# Fitting a nanobody to ribosomal protein bS6

Small ribosomal subunit protein bS6 from Elusimicrobiaceae poses a problem of mixed chemistry. Its β-sheet presents valines and methionines beside charged side chains and exposed backbone, so a binder has to cover a greasy surface without stranding the polar groups around it.

Target: MRTYESVLIVKPQLSDGEVGEFVTKAKELITKNGGEVISEEKLGRRKFTHEVNHVRDGFYLYLKFKAEPKFVKVFEDALKLNEKVLRSMTMVAVEVKVKPAPVVAK

Starting nanobody: QVQLQESGGGLVQAGGSLRLSCAASGYTSNLGRMGWYRQAPGKEREFVAAILIWGVTKYADSVKGRFTISRDNAKNTVYLQMNSLKPEDTAVYYCAASYSRGGYSAYWGQGTQVTVSS

Folding the sequences together gives this model.
């Protein structure tokens, strides 16, 4: 299991409800494949500068999750087939080893 | 593999500013995530800021509004502008990077000391 971060750009015309449904389905794909969603963030509508030619206007989404490395291709392939997705990119998250002083719970 | 070198640390008075740099060398294609982490004496290393693909930035709550991460792709360099510094910002600051497209590993620099005096 490794931690990953994905940035997704979806069609800007999607309603808030449609974005919510998309995010729910993306999370379900992660969990069905044995992964764990750590966080999500709806980053909103953005426009990149012209110096990055593969980036367009869109609704930007962020997902942080744990998964087996093999899942990354499964996830990206599924996103490529989804008509709502304009771009996606998944990166290895930089984990800090958080060993909180354990609260000795009973 | 990428190699990361931090610079710009030093001693500064509370309320002051510093700008940290992280220069990437070696294999620098497709660095999809670059960021900053810090470790104070006796504490765990913690996240500070990251810049992801397509200009997406993320910040720890403790630094929002005071720190700004930016990236110069032509120089393969990431910057951390640290304003309104506080003694609790005292730490070794580490640069970290990972490749896009489901990359395999995260890579770390050696760190640069930031000391904020009262």
């Amino acid at each position: 299991m490794r931690t990953y971060e994905s940035v997704l750009i979806v069609k800007p015309q999607l309603s808030d409800g449609e974005v919510g449904e998309f995010v729910t389905k993306a999370k379900e794909l992660i969990t069905k494949n044995g992964g764990e969603v750590i966080s999500e963030e709806k980053l909103g509508r953005r426009k990149f500068t012209h110096e990055v030619n593969h980036v367009r206007d869109g609704f930007y989404l962020y997902l942080k999750f744990k998964a087996e490395p093999k899942f990354v291709k499964v996830f990206e392939d599924a996103l490529k087939l989804n008509e709502k997705v304009l771009r996606s990119m998944t990166m290895v998250a930089v984990e800090v080893k958080v060993k909180p002083a354990p609260v000795v719970a009973k | 593999q990428v190699q990361l070198q931090e610079s710009g640390g030093g001693l500064v008075q509370a309320g002051g500013s510093l700008r940290l740099s992280c220069a990437a060398s070696g294999y620098t294609s497709n660095l999809g995530r670059m960021g900053w982490y810090r470790q104070a004496p006796g504490k765990e290393r913690e996240f500070v800021a990251a810049i992801l693909i397509w200009g997406v930035t993320k910040y720890a709550d403790s630094v929002k509004g005071r720190f700004t991460i930016s990236r110069d792709n032509a120089k393969n360099t990431v910057y951390l502008q640290m304003n309104s510094l506080k003694p609790e910002d005292t730490a070794v600051y580490y640069c970290a990077a990972s490749y896009s497209r489901g990359g395999y590993s995260a890579y770390w620099g050696q760190g640069t000391q930031v000391t904020v005096s009262s």

All structures, and all judgments of whether binding rose, fell or held, came from computation rather than measurement. Numbering is sequential along each chain, and substitutions always refer to the nanobody. Each variant was built on, and compared with, the best design so far.

## 1. G32L and S105A

G32L with S105A left predicted affinity about level. In CDR1, Leu32 reached the target's Met89 and Met91, where glycine had only grazed Met91, while CDR3's Ser100 lost its contact with Met89. Position 105 remained peripheral. Neither substitution was kept.

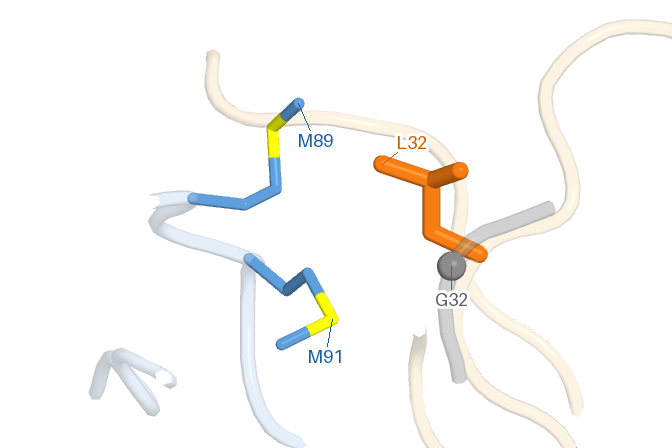
G32L beside target Met89 and Met91, with the old side chain gray, the new one orange and target residues blue. Each close-up shows one of several predicted models, with close polar atoms joined by dashes; only those that persist from model to model count as bonds in the text.

## 2. Y104D

According to the structural model, Y104D left binding essentially unaffected. This CDR3 position hydrogen-bonded to target Arg2 through its backbone before and after, which may explain why the ring was dispensable. The starting design remained the best so far.

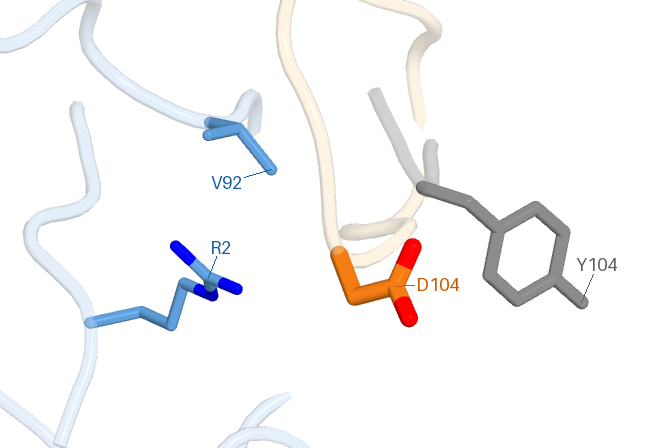
Y104D with target Arg2 and Val92.

## 3. V56L and S105A

With V56L and S105A, the modelled association deteriorated. CDR2's Leu56 touched target Val7 and Leu43, as valine had, and Ala105 stayed marginal, but the binder's Arg33 lost contact with target Val94. Leucine may have fitted less well, though it was not tested alone. The pair was dropped.

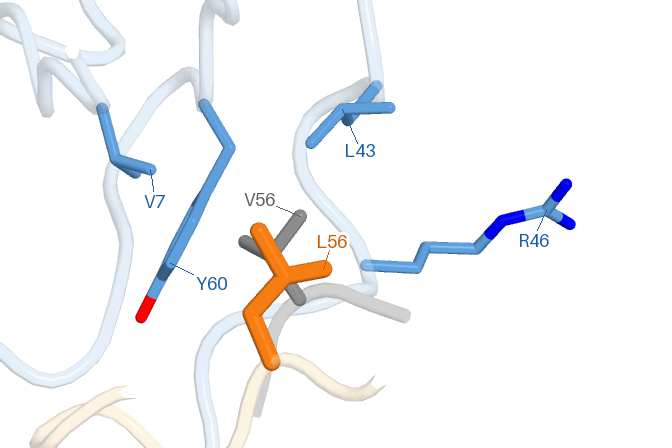
V56L among target Val7, Leu43, Arg46 and Tyr60.

## 4. S100N

What S100N produced was tighter predicted binding. Serine and asparagine both lay against target Met89 from CDR3, and the binder's Arg33 lost its contact with target Val94, so the contacts do not explain the gain. Asn100 was carried forward.

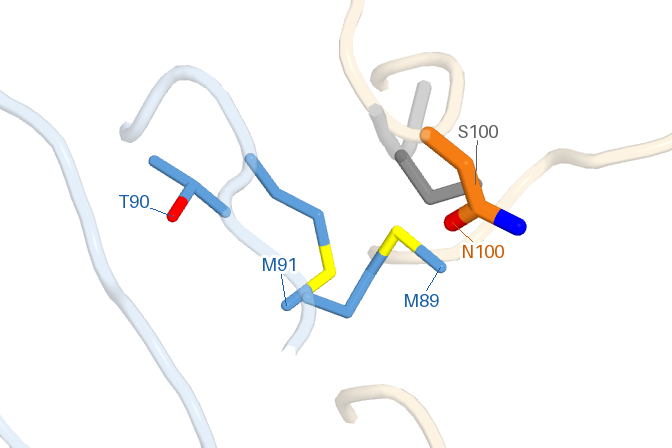
S100N near target Met89, Thr90 and Met91.

## 5. I53V and W54F

Evaluated together, I53V and W54F helped computed binding. These smaller CDR2 residues kept their target partners: Val7, Met89 and Met91 for Val53, and Val7, Ile9, Arg87, Ser88 and Met89 for Phe54.

The binder's Tyr99 gained a backbone hydrogen bond with target Val92, and Arg33 recovered target Val94, although Leu52 left target Glu5. Less bulk perhaps let the loops settle against the sheet. Both substitutions were kept.

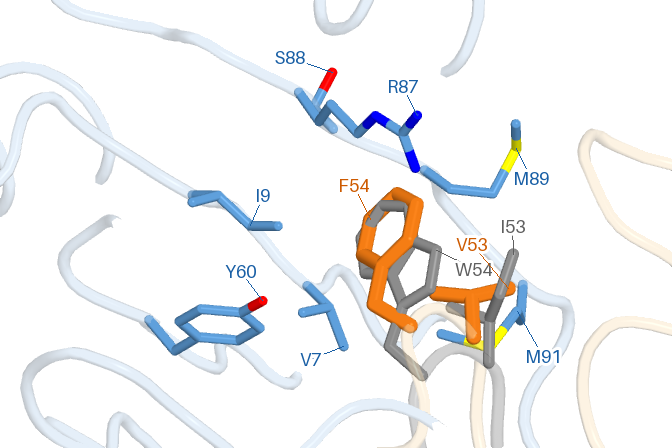
I53V and W54F over target Val7, Ile9, Arg87, Met89 and Met91.

## 6. V56D

V56D brought a large loss of predicted affinity. Val56 had rested against target Val7 and Leu43, whereas the aspartate variant could not be placed reliably. Burying a carboxylate against hydrocarbon would probably cost water interactions that nothing there could replace. Valine stayed.

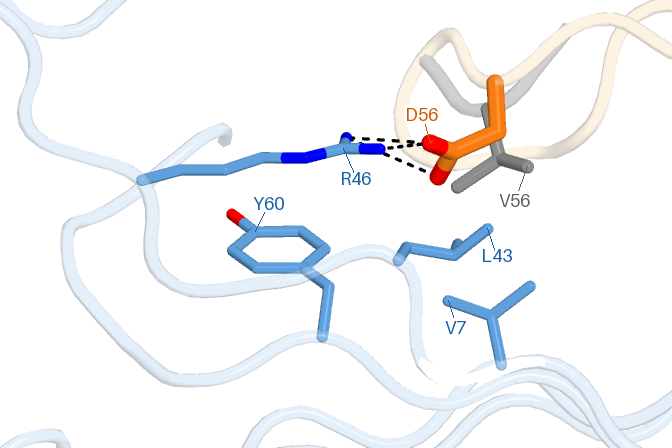
V56D with target Val7, Leu43, Arg46 and Tyr60.

## 7. G32P, L52I, K58F and G102D

In the model, G32P, L52I, K58F and G102D sharply decreased binding. Pro32 touched target Met91, and Ile52 kept leucine's partners. CDR2's Phe58 still met target Tyr62 but could not reproduce lysine's salt bridge to target Glu41. Asp102 only brushed target Pro69, and the binder's Arg101 lost its backbone bond with target Thr90.

Either lost polar interaction could have mattered, but no substitution was isolated. All were discarded.

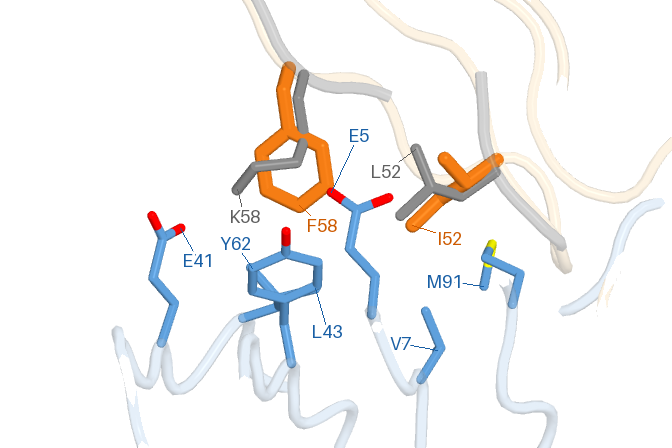
L52I and K58F near target Val7, Glu41, Tyr62 and Met91.

## 8. Y104D

With Y104D, now alongside Val53, Phe54 and Asn100, the predicted association improved. Aspartate, like tyrosine, only skimmed target Arg2 and Val92, while the binder's Arg101 gained a salt bridge to target Glu76. The benefit may have been indirect, and the contrast with variant 2 suggests that it depended on the surrounding sequence. Asp104 was retained.

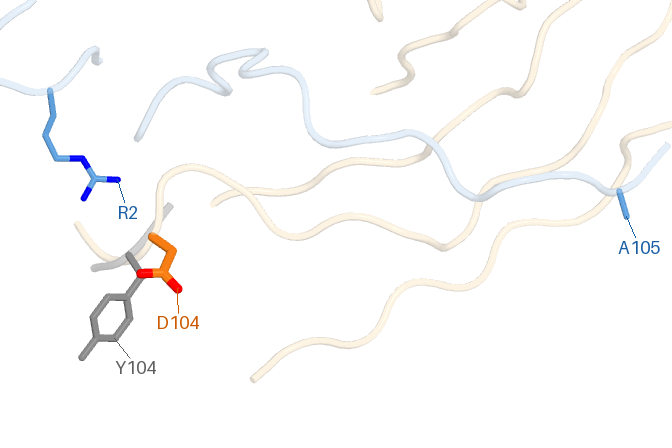
Y104D with the target's Arg2 and Ala105.

## 9. G55E, Y99R, R101G and S105T

Together, G55E, Y99R, R101G and S105T produced tighter modelled binding. Glu55 gave a previously unengaged CDR2 position a hydrogen bond to target Asn53. Arg99 and Gly101 preserved the backbone bonds with target Val92 and Thr90, although removing Arg101 sacrificed its packing and its salt bridge to target Glu76. Thr105 remained peripheral.

The backbones of the binder's Gly102 and Gly103 now bonded to target Tyr4, with Gly103 leaving target Arg2, and framework Tyr37 bonded to the backbone of target Val94. A more pliable CDR3 may have helped, but the credit belongs to the whole set, which was carried forward.

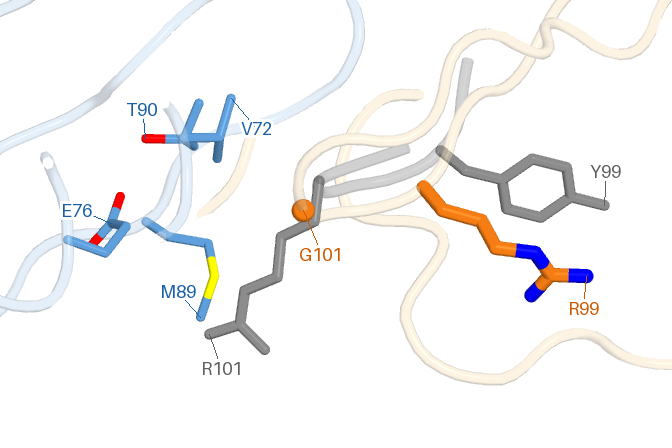
R101G and Y99R with target Val72, Glu76, Met89 and Thr90.

## 10. R99L

On evaluation, R99L hurt predicted binding. The backbone bond with target Val92 survived. Farther away, the binder's Arg45 and Trp108 lost target Val96, and Ala96 replaced Ala106 against target Val94. That hints at altered seating, though the local contacts offer no cause. Arg99 stayed.

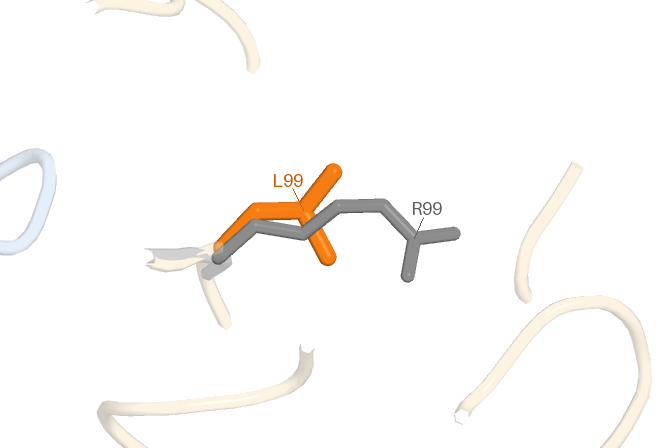
R99L, with no target residue close enough to be drawn.

## 11. R33I, V53Y, S98I and G102I

Combining R33I, V53Y, S98I and G102I caused a steep fall in predicted affinity, and no dependable binding geometry emerged. The set removed CDR1's salt bridge to target Glu5 and the serine hydroxyl suited to bonding with the backbone of target Val92. It also added bulk at the hydrophobic patch and in the glycine stretch. Any of these could have contributed, and none was kept.

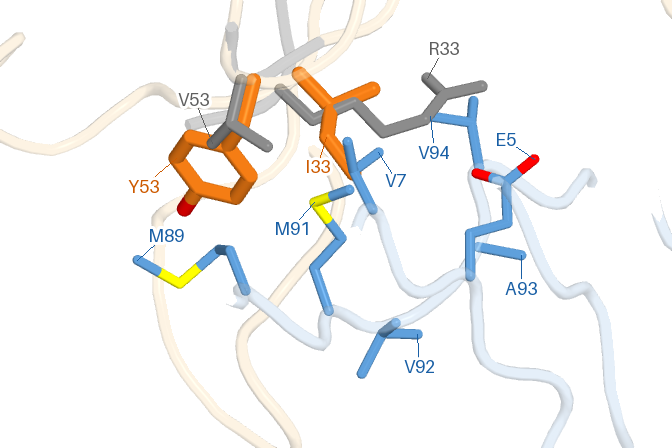
R33I and V53Y near target Glu5, Val7, Met89, Met91 and Val94.

## 12. V56L, S98T, N100L and T105H

The model showed much weaker binding for V56L, S98T, N100L and T105H. Leu56 kept target Val7 and Leu43 but lost target Tyr60, which valine had by then come to touch. The other substituted positions kept their partners.

The binder's Leu52 also left target Val7, and Tyr37 and Ala106 lost their interactions with target Val94. Leu56 was a suspect again, as in variant 3, without being isolated. The set was discarded.

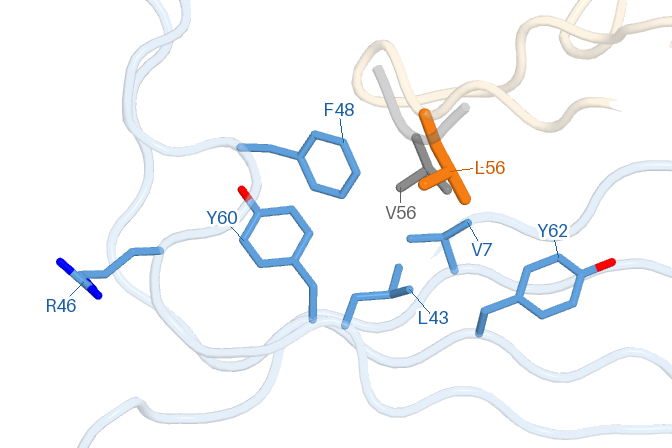
V56L among target Val7, Leu43, Phe48, Tyr60 and Tyr62.

## 13. V56K

With V56K, the computed association deteriorated severely. Lysine formed a salt bridge with target Glu41 and touched target Leu43 and Tyr62, but gave up target Val7 and Tyr60. The nanobody shifted, and its Tyr37 came away from target Val94. The new ion pair apparently could not replace a compact hydrophobic fit, so Val56 remained.

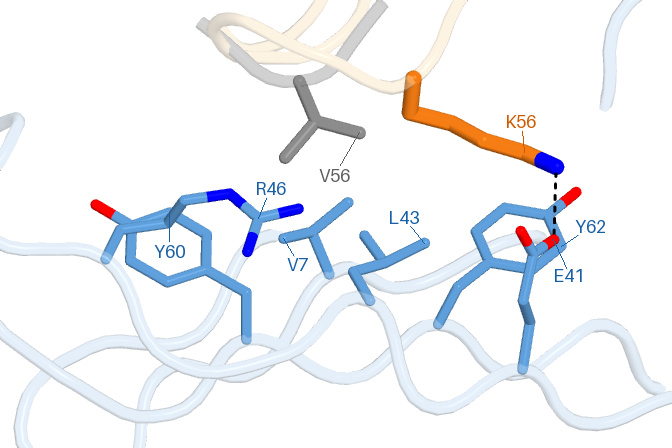
V56K with target Val7, Glu41, Leu43, Tyr60 and Tyr62.

## 14. G32L and K58R

What G32L and K58R produced was far weaker predicted binding. Leu32 again reached target Met89 and Met91, and Arg58 preserved lysine's interactions with target Glu41 and Tyr62. However, the binder lost Tyr37's hydrogen bond and the glycine bonds to target Tyr4.

G32L had been tolerated in variant 1, but in a different background, so Arg58 cannot take sole blame. Neither was adopted.

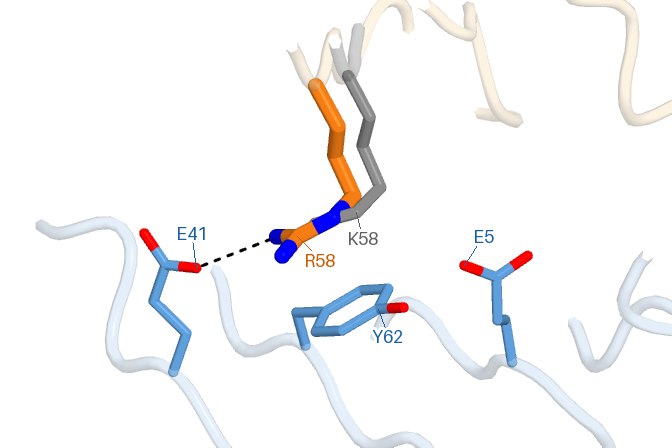
K58R near target Glu5, Glu41 and Tyr62.

## 15. R33L and G102V

When evaluated, R33L with G102V hurt modelled binding badly. Arginine had paired with target Glu5 while lying against target Met91 and Val94, and leucine scarcely reached any of them. Val102 traded its backbone bond to target Tyr4 for contact with target Pro69 and Val72, and the binder's Gly103 lost Tyr4 too. The new hydrophobic contact probably could not repay those losses. Both were rejected.

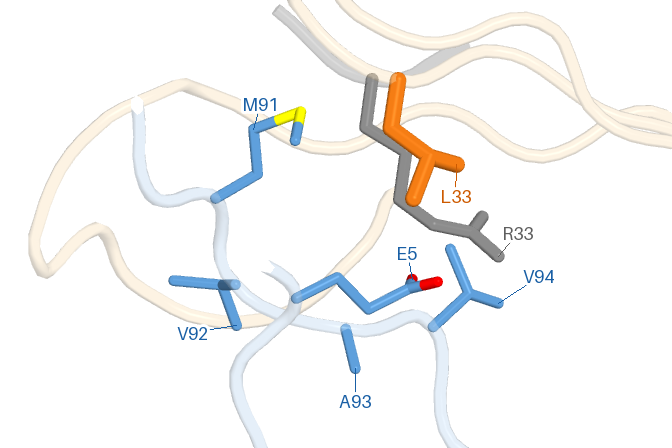
R33L near target Glu5, Met91, Val92 and Val94.

## 16. G101T

G101T lowered predicted affinity. Threonine lost the backbone bond with target Thr90, and the binder's Gly103 and Tyr37 lost their hydrogen bonds too. Arginine had supported the Thr90 bond earlier, so threonine's β-branching seems a likelier problem than size alone. Gly101 stayed.

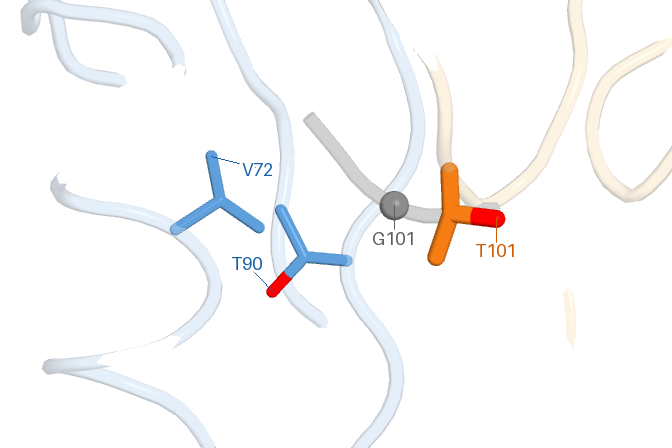
G101T beside target Val72 and Thr90.

## 17. L52Y, G101H, G102K and A106V

According to the model, L52Y, G101H, G102K and A106V greatly decreased binding. Tyr52 added a hydrogen bond to target Glu5, but the binder's Arg33 lost its packing against Glu5 and target Met91, suggesting crowding. His101 kept the bond with target Thr90, and Val106 still touched target Val94. Lys102 lost the bond to target Tyr4 and found no stable partner. These effects could not be separated, and the set was dropped.

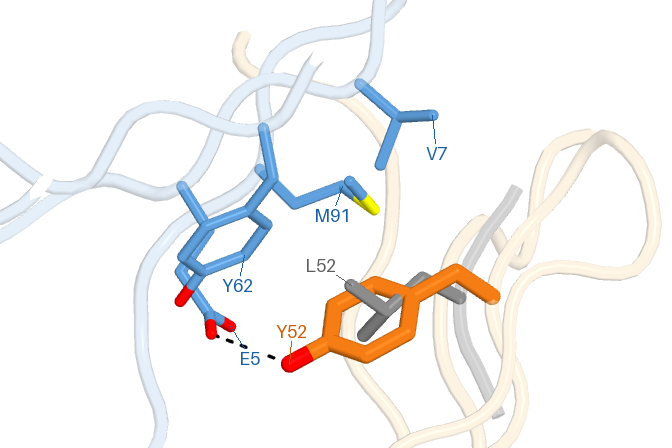
L52Y among target Glu5, Val7, Tyr62 and Met91.

## What this target wants from a binder

Variant 9 was the best overall, with a confidently modelled interface and far better predicted binding than the start. It carried I53V, W54F, G55E, Y99R, S100N, R101G, Y104D and S105T.

Final nanobody: QVQLQESGGGLVQAGGSLRLSCAASGYTSNLGRMGWYRQAPGKEREFVAAILVFEVTKYADSVKGRFTISRDNAKNTVYLQMNSLKPEDTAVYYCAASRNGGGDTAYWGQGTQVTVSS

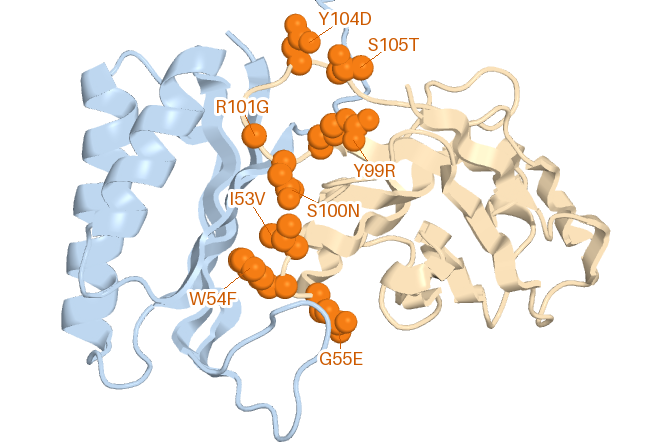
The final complex, with the target pale blue, the binder pale orange and side chains that differ from the start as orange spheres.

The predictions favored a closely fitted hydrophobic CDR2, with Leu52, Val53, Phe54 and Val56 covering the patch around target Val7, Met89 and Met91. Around it they favored polar partners: the binder's Arg33 for target Glu5, Lys58 for Glu41, Glu55 for Asn53, and Asp104 for Arg2, a salt bridge present in the final model.

In CDR3, they favored small, polar Ser98 and Asn100, arginine over leucine at 99, and glycines at 101–103, with hydrogen bonds running along target Val92, Thr90 and Tyr4. Framework Tyr37, Arg45 and Trp108 covered target Val94 and Val96.

The clearest thing to avoid was charge at binder position 56, followed by threonine at 101 and leucine at 99. Replacing Arg33, Lys58 or Gly102 also accompanied large predicted losses, though only in combinations. Added contacts were generally not favored when they came at the expense of the existing hydrogen bonds.